# Nanobody design against a Burkholderiales glutaredoxin family protein

Target, a glutaredoxin family protein from Burkholderiales: MTSAEASARPGKRWREWLALALAAGVGWGASQFWGARQAEQARAELAARARPGEILMFSATWCGVCKQAHRWLQEAGVPYLACEVDVDPQCRERWQALGGGGTPLFLVKGQTVLGFRPERLAEALKDAGAAPR

Starting nanobody, numbered sequentially along the chain: QVQLVESGGGLVQSGDSLRLSCTASGRTDSIPLMGWYRQAPGKRRELVADITSGGNTIYADSVKGRFTISRDNTKDTVYLQMNSLKPEDTAVYYCNALDAADARHYWGKGTQVTVSS

Structure prediction before any mutation:
């Protein structure tokens, strides 16, 4: 039998650990709230601002992220034009002229966005009017 | 069906400017993308510039800074302003339109541009 019972006071230290855990939990919760709010803002902004012909998506028929982007944009009611780089030679040439590098590649009012990131698409629409490339 | 008519080609000297036009007719209510391709003798047809109905533009590297594409949606017309022309720009220039309704590319008959040194 160990006799190391100590007369340790559990008061202040465990409450400080609880406060640290609570602060970490609040920080985690605030981060999740801001992420969800940014996604909601991007969806609403794209649905409200995007006009026909302003978003061109370079896609590929085998590309899983491209399928996700198609579904998301259609469900959000965002107008966009897409072409398939793997089967349309004119699409492929246009995609290569923008640097290629993967799919999906978006052209939004003169700005390119590689990958499907709705907040980046919304930012590109807001920054419209930047000097053409 | 969509018909494309190019105009504005001709013979010019190196350093000159030239403006091409292409007007779409027929079923024109859904043409999201129009542009210009060119083909020099003995070479493959290549992209020069494209423009969407929303104003997005794409340029080939060889023409960036010298050529400007623009579009008047009320006239279904696309323009190519070609500045600082070089003999290497000599080609037949073709208008292209993508019709979203049938997902088909339509081509004009072409207009010759010749740049002498």
């Amino acid at each position: 039998m160990t006799s190391a019972e100590a007369s340790a006071r559990p008061g202040k230290r465990w409450r400080e650990w609880l406060a640290l855990a609570l602060a970490a939990g609040v920080g985690w919760g605030a981060s999740q709230f801001w992420g969800a709010r940014q996604a909601e803002q991007a969806r609403a902004e794209l649905a409200a601002r995007a006009r026909p012909g302003e978003i061109l998506m370079f896609s590929a028929t085998w590309c899983g992220v491209c399928k996700q982007a198609h579904r998301w944009l259609q469900e959000a009611g965002v107008p966009y034009l897409a072409c398939e780089v793997d089967v349309d030679p004119q699409c492929r040439e246009r995609w290569q002229a923008l640097g290629g590098g993967g799919t999906p590649l978006f052209l939004v009012k003169g700005q390119t966005v590689l990958g499907f990131r709705p907040e980046r698409l919304a930012e590109a629409l807001k920054d419209a009017g930047a000097a053409p490339r | 069906q969509v018909q494309l008519v190019e105009s504005g080609g001709g013979l010019v000297q190196s350093g000159d400017s030239l403006r091409l036009s292409c007007t779409a007719s027929g079923r024109t209510d859904s043409i999201p993308l129009m542009g210009w391709y060119r083909q020099a003798p003995g070479k493959r047809r290549e992209l020069v510039a494209d423009i969407t109905s929303g104003g997005n533009t794409i340029y080939a590297d060889s023409v960036k800074g010298r050529f400007t594409i623009s579009r008047d949606n009320t006239k279904d017309t696309v323009y190519l302003q070609m500045n600082s022309l070089k003999p290497e720009d000599t080609a037949v220039y073709y208008c292209n339109a993508l019709d979203a309704a049938d997902a088909r590319h339509y081509w004009g008959k072409g207009t010759q541009v010749t740049v002498s040194s």

All structures here were predicted, and every effect on binding was judged from those models rather than measured.

## Pro32→Leu

Pro32→Leu, in CDR1, underperformed the starting nanobody in silico. Proline had rested against target Leu81, and leucine reached target Gly53 as well, but the binder shifted and its Thr52 and Gly54 lost their hydrogen bonds to the Gly53 backbone. Those losses may have outweighed the added packing. The starting sequence remained the working design.

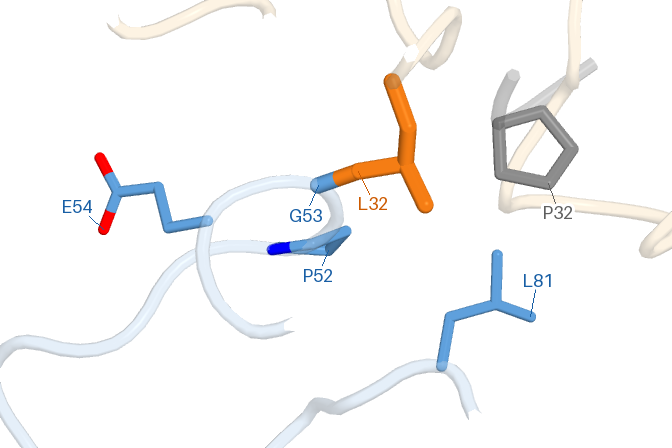
Pro32→Leu near target Pro52, Gly53, Glu54 and Leu81, with the old side chain gray, the new one orange and target residues blue. Throughout, dashed lines are the polar contacts of just the one model drawn; some don't hold up in repeat predictions, and the text doesn't count them.

## Leu33→Pro + Ser53→Ile

Leu33→Pro + Ser53→Ile was predicted to bind far worse. In CDR1, Leu33 had lain against Arg94 on a target helix, while Ser53 in CDR2 only grazed target Pro52 and Gly53. The mutant could not be placed reliably, so neither change could be blamed individually, and both were dropped.

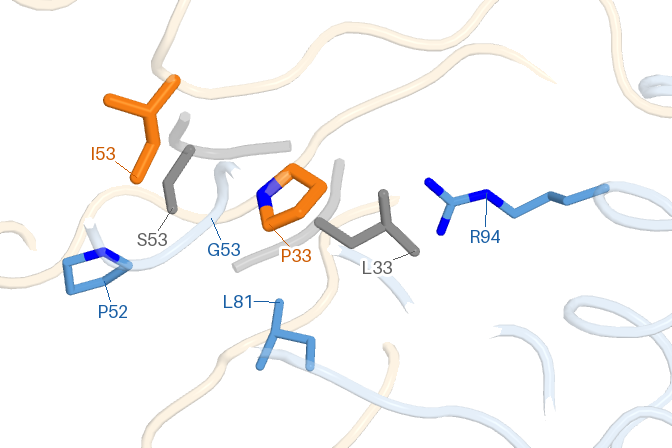
Leu33→Pro + Ser53→Ile with target Pro52, Gly53, Leu81 and Arg94.

## Leu33→Gly + Asn96→Tyr

Leu33→Gly + Asn96→Tyr was expected to hurt badly. Both binder residues had met target Arg94, Leu33 through packing and CDR3 Asn96 through a hydrogen bond. Removing one side chain while enlarging the other may have spoiled the fit around the arginine, though no trustworthy pose emerged to show it. Neither was kept.

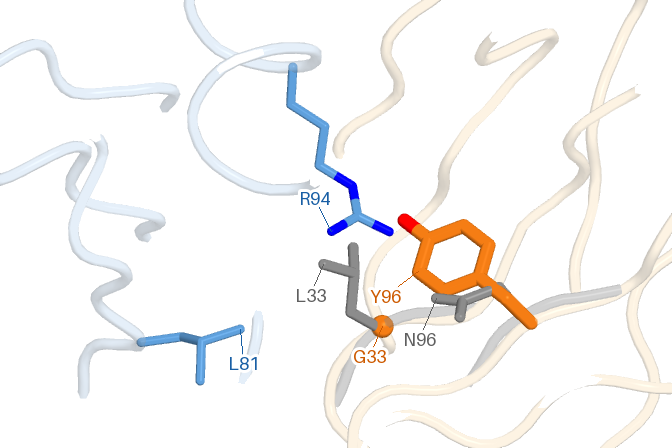
Leu33→Gly + Asn96→Tyr laid onto the earlier pose, beside target Leu81 and Arg94.

## Asn56→Leu

Asn56→Leu, in CDR2, outperformed the working design in silico and replaced it. Asparagine had hydrogen-bonded to the backbone of target Glu54, Leu107, Lys109 and Gly110. Leucine gave up those bonds and nestled against target Glu54, Ile55, Leu107, Val108 and Lys109. Covering this partly hydrophobic strand surface was apparently worth more than the polar contacts.

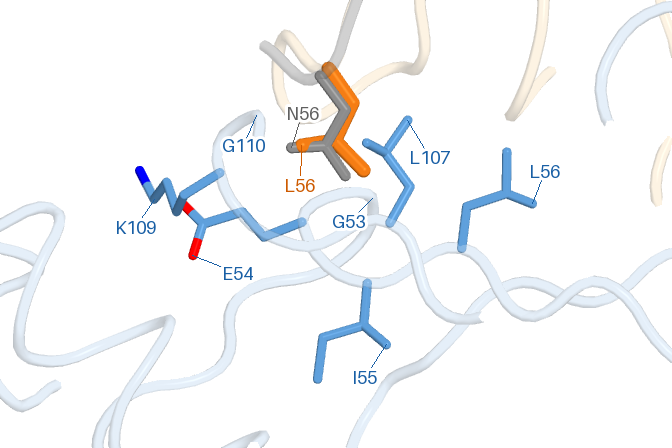
Asn56→Leu among target Gly53, Glu54, Ile55, Leu56, Leu107, Lys109 and Gly110.

## Pro32→Leu, revisited

Tried on the new working design, Pro32→Leu was predicted to destabilize the complex severely. Leucine touched target Leu81 just as proline had, so the contacts did not explain the drop. The change was discarded.

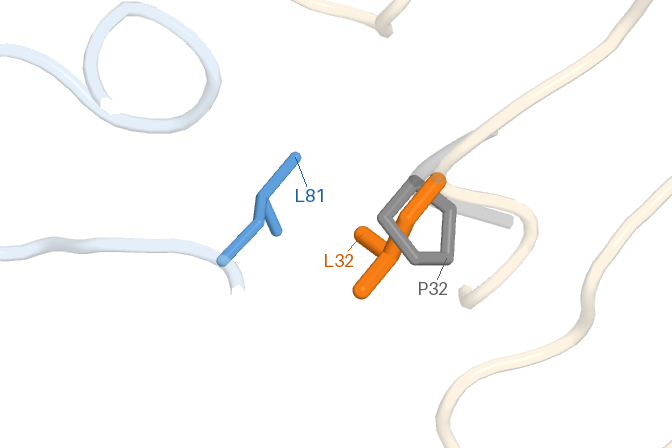
Pro32→Leu next to target Leu81.

## Asp50→Glu + Thr52→Tyr

The CDR2 pair Asp50→Glu + Thr52→Tyr underperformed by a wide margin in silico. Asp50 had formed a salt bridge with target Arg94, and Thr52 had bonded to the target's Gly53 backbone while touching its Leu81. Either larger replacement could have crowded the interface, but the mutant's placement was too uncertain to tell. The working design stood.

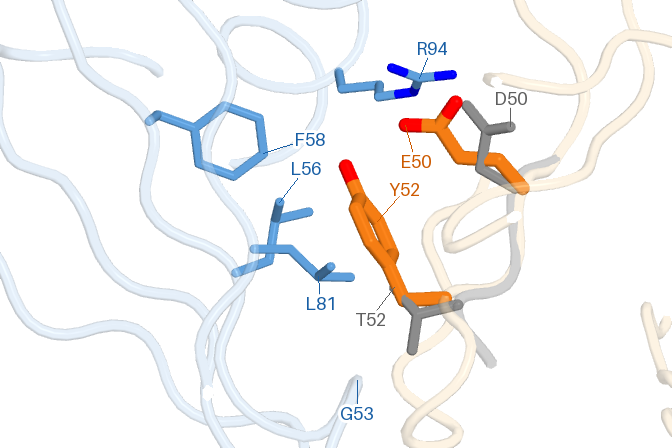
Asp50→Glu + Thr52→Tyr laid onto the earlier pose, with target Gly53, Leu56, Phe58, Leu81 and Arg94.

## Gly54→Leu

Gly54→Leu was predicted to bind much worse and was set aside. This CDR2 glycine had only brushed the target loop from Pro52 to Glu54, yet replacing it left no credible pose. Glycine allows backbone angles that other residues tolerate poorly, so its role may have been to shape the turn.

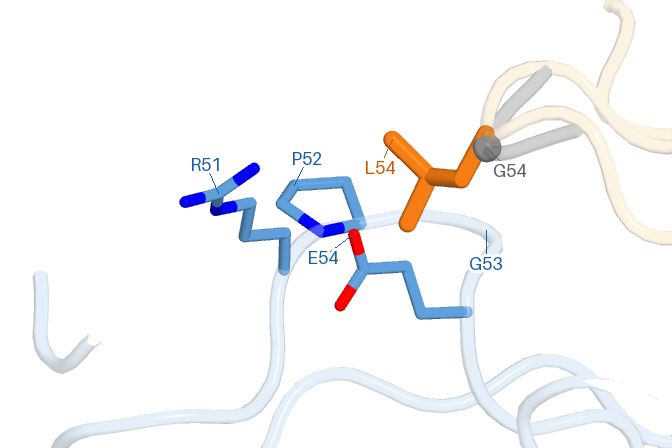
Gly54→Leu laid onto the earlier pose, near target Arg51, Pro52, Gly53 and Glu54.

## Pro32→Leu + Thr52→Asp

Pro32→Leu + Thr52→Asp was predicted to stabilize the complex, and both changes entered the working design. The binder shifted: its residue 32 left target Leu81 for target Gly53 and Leu56, and its residue 52 switched backbone hydrogen bonds from target Gly53 to Gly110. Binder Ser53 took over bonding to Gly53, while binder Leu56 moved toward target Gly110 and Gln111. Since Leu32 had fared poorly alongside Thr52, it probably needed the aspartate to be tolerated.

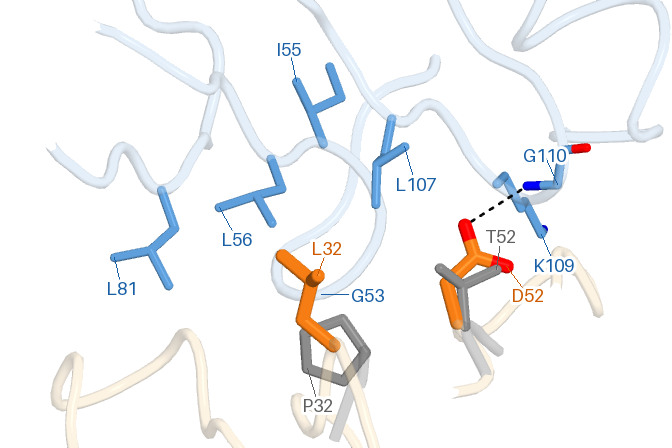
Pro32→Leu + Thr52→Asp, with the old binder laid onto the new pose, among target Gly53, Leu56, Leu81, Lys109 and Gly110.

## Leu98→Phe

Leu98→Phe, in CDR3, was expected to hurt. The ring kept leucine's contact with target Leu81 and extended to target Cys83, but binder His105 lost its hydrogen bond to target Gln90. The extra bulk may have nudged CDR3 out of position. Leucine was retained.

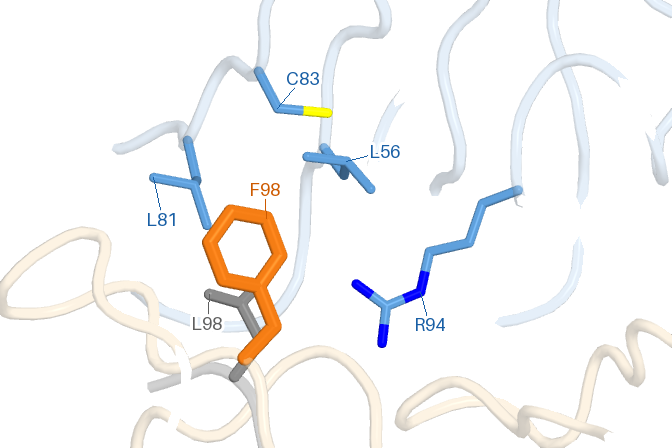
Leu98→Phe with target Leu56, Leu81, Cys83 and Arg94.

## Ser30→Ala

With Ser30→Ala in CDR1, the nanobody was predicted to bind better, and the change was carried forward. Both side chains sat against target Pro52, whose nonpolar ring plausibly suited a methyl group better than a hydroxyl. Binder Asp52 also gained contact with target Lys109, and binder Leu98 with target Leu56.

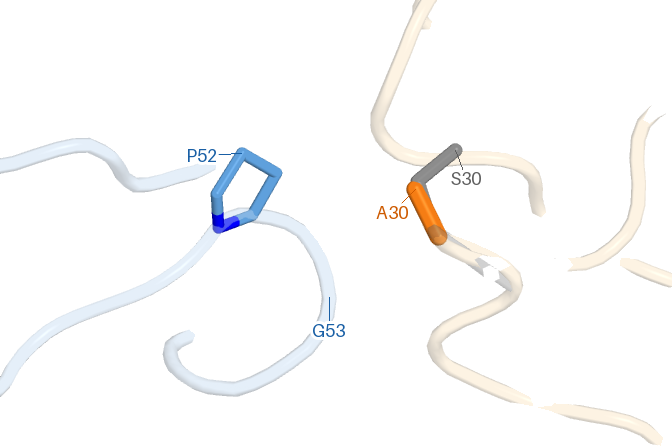
Ser30→Ala beside target Pro52 and Gly53.

## Gly54→Glu

Gly54→Glu underperformed heavily in silico and was not adopted. Glycine had scarcely met target Lys109 and Gly110, whereas glutamate formed a salt bridge with Lys109. However, binder Asp52 lost that lysine, binder Ser53 lost its bond to target Gly53, and binder Leu56 left target Gln111. As with leucine here, a side chain seemed to disturb the CDR2 turn.

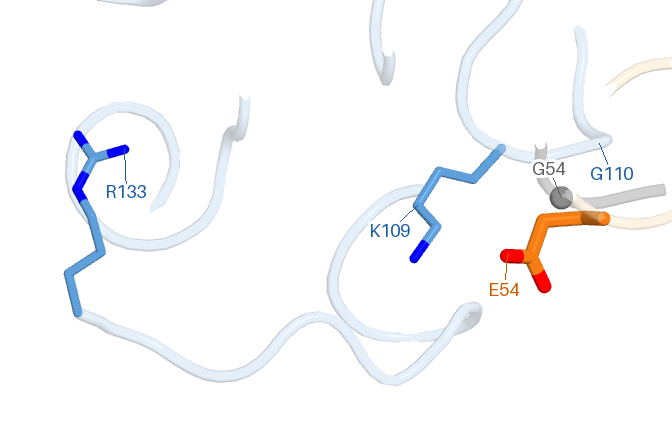
Gly54→Glu near target Lys109, Gly110 and Arg133.

## Asp52→Thr

The reversion Asp52→Thr was predicted to destabilize the complex greatly. Aspartate had lain against target Lys109 and bonded to the Gly110 backbone; threonine returned to target Gly53 and Leu81. Binder Ala30 came away from target Pro52, and binder Leu32 from target Leu56. This isolated the value of Asp52 in a Leu32 design, suggesting that it anchored the shifted pose, and it stayed.

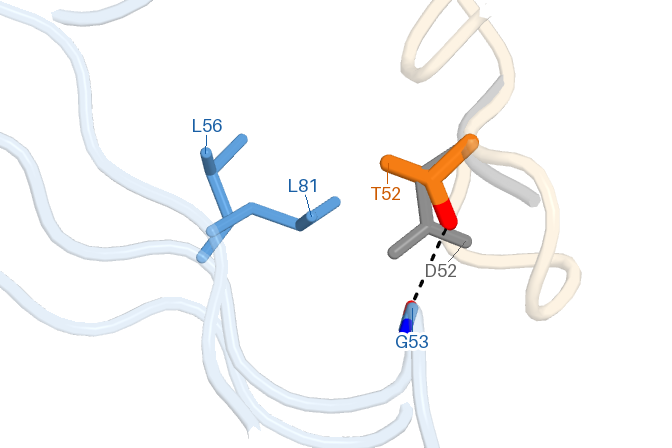
Asp52→Thr, with the old binder laid onto the new pose, near target Gly53, Leu56 and Leu81.

## His105→Asn

His105→Asn, in CDR3, was expected to help and joined the working design. Histidine had hydrogen-bonded to target Gln90, and asparagine bonded to both Gln90 and target Arg94. Binder Tyr37 and Asn96 also gained bonds to Gln90. The compact amide, able to donate and accept hydrogen bonds, likely allowed a fuller network along the helix.

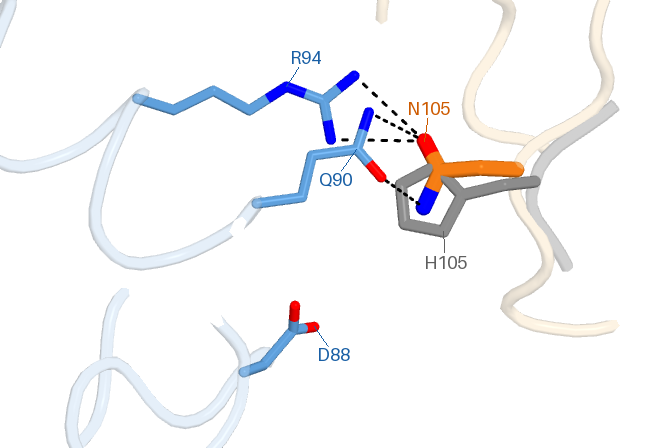
His105→Asn with target Asp88, Gln90 and Arg94.

## Leu33→Phe

The Leu33→Phe mutant was predicted to bind far worse. Phenylalanine kept leucine's contact with target Arg94 and added target Leu56 and Leu107. Meanwhile, framework residues Tyr37 and Leu47 lost their hold on Arg94, and binder Asp52 left target Lys109. The ring probably took up too much room, and Leu33 was kept.

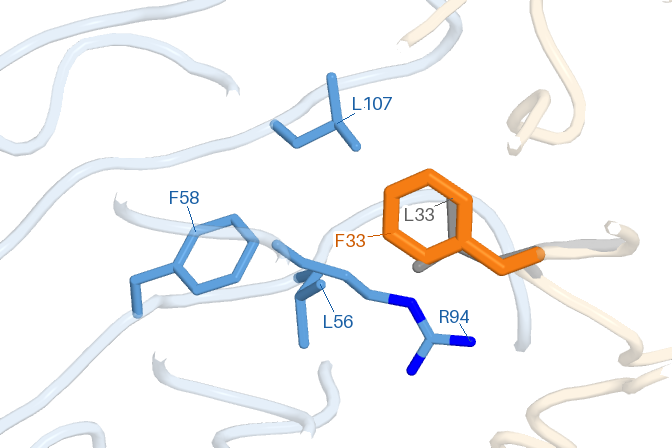
Leu33→Phe among target Leu56, Phe58, Arg94 and Leu107.

## Asp50→His

Asp50→His underperformed in silico and was dropped. The salt bridge to target Arg94 became a hydrogen bond, binder Tyr37 and Leu47 lost contact with that arginine, and binder Asn96 lost its bond to target Gln90. A short, negatively charged side chain seemed better at holding Arg94 where its other partners could reach it.

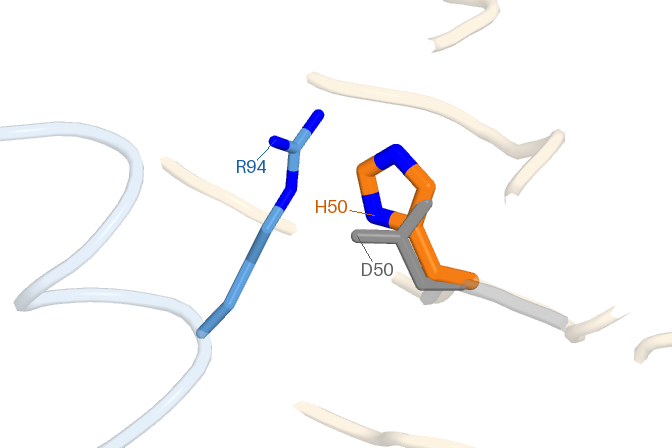
Asp50→His facing target Arg94.

## Leu56→Gln + Asn105→His

Leu56→Gln + Asn105→His was expected to hurt. Glutamine stayed against target Leu107 and Gly110 but traded Gln111 for Thr112. Histidine lacked asparagine's bond to target Arg94, and binder Tyr37 and Asn96 stopped bonding to target Gln90. Undoing the earlier gain at position 105 could alone account for the result, leaving glutamine's effect unclear. Neither change was retained.

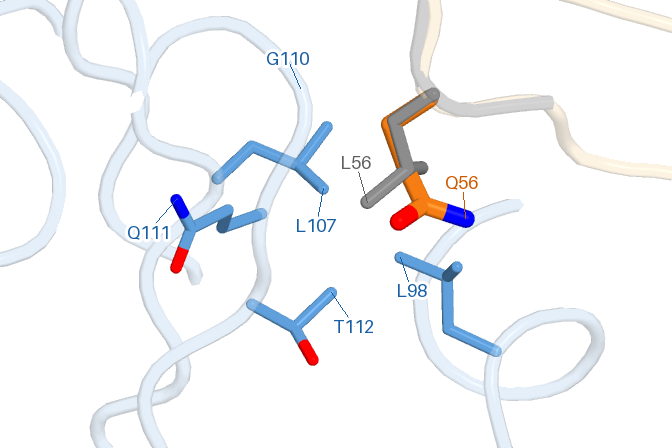
Leu56→Gln with target Leu98, Leu107, Gly110, Gln111 and Thr112.

## Leu56→Asn

Leu56→Asn was predicted to bind much worse, so leucine remained. Asparagine still touched target Gly110 and bonded to the Lys109 backbone, but gave up target Leu107 and Gln111, while binder Asp52 lost its contact with Lys109. Again, nonpolar packing here appeared to count for more than a backbone hydrogen bond.

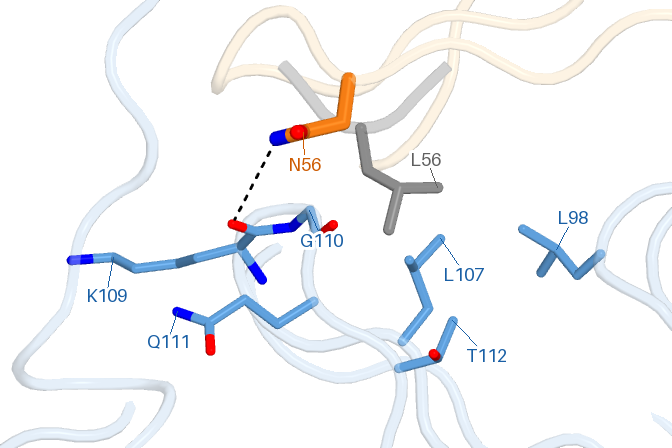
Leu56→Asn near target Leu98, Leu107, Lys109, Gly110, Gln111 and Thr112.

## The resulting design

The best design carried Ser30→Ala + Pro32→Leu + Thr52→Asp + Asn56→Leu + His105→Asn. It was predicted to bind far better than the starting nanobody, with a confidently modelled interface.

Final sequence: QVQLVESGGGLVQSGDSLRLSCTASGRTDAILLMGWYRQAPGKRRELVADIDSGGLTIYADSVKGRFTISRDNTKDTVYLQMNSLKPEDTAVYYCNALDAADARNYWGKGTQVTVSS

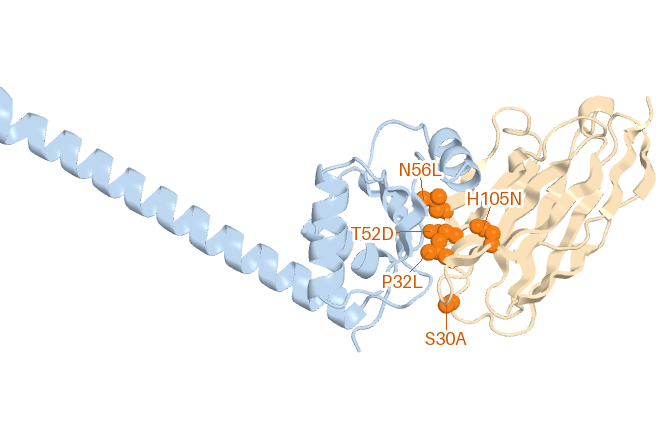
The whole final complex, with the target pale blue, the binder pale orange and side chains that differ from the start as orange spheres.

## What this target wants from a binder

On the target's helix, the predictions favored a polar network around Gln90 and Arg94. Binder Asp50 supplied the negative charge for the arginine, while Tyr37, Asn96 and Asn105 hydrogen-bonded to both residues. Binder Leu33, Leu47, Ile58 and Trp107 packed along the same helix, though the last three were never varied.

On the strands and loops, the models preferred small or medium nonpolar side chains: binder Leu56 on target Leu107, binder Leu98 on target Leu56 and Leu81, and binder Ala30 on target Pro52. In CDR2, they favored Asp52 against the target's Lys109 and Gly110, with glycine kept at binder position 54. Binder Leu32 appeared in an improved design only together with Asp52.

The predictions argued against phenylalanine at binder positions 33 and 98, histidine at 50 and 105, asparagine at 56, threonine at 52 alongside Leu32, and leucine or glutamate at 54. Added contacts, even a salt bridge, were not expected to help when they came at the cost of the surrounding ones.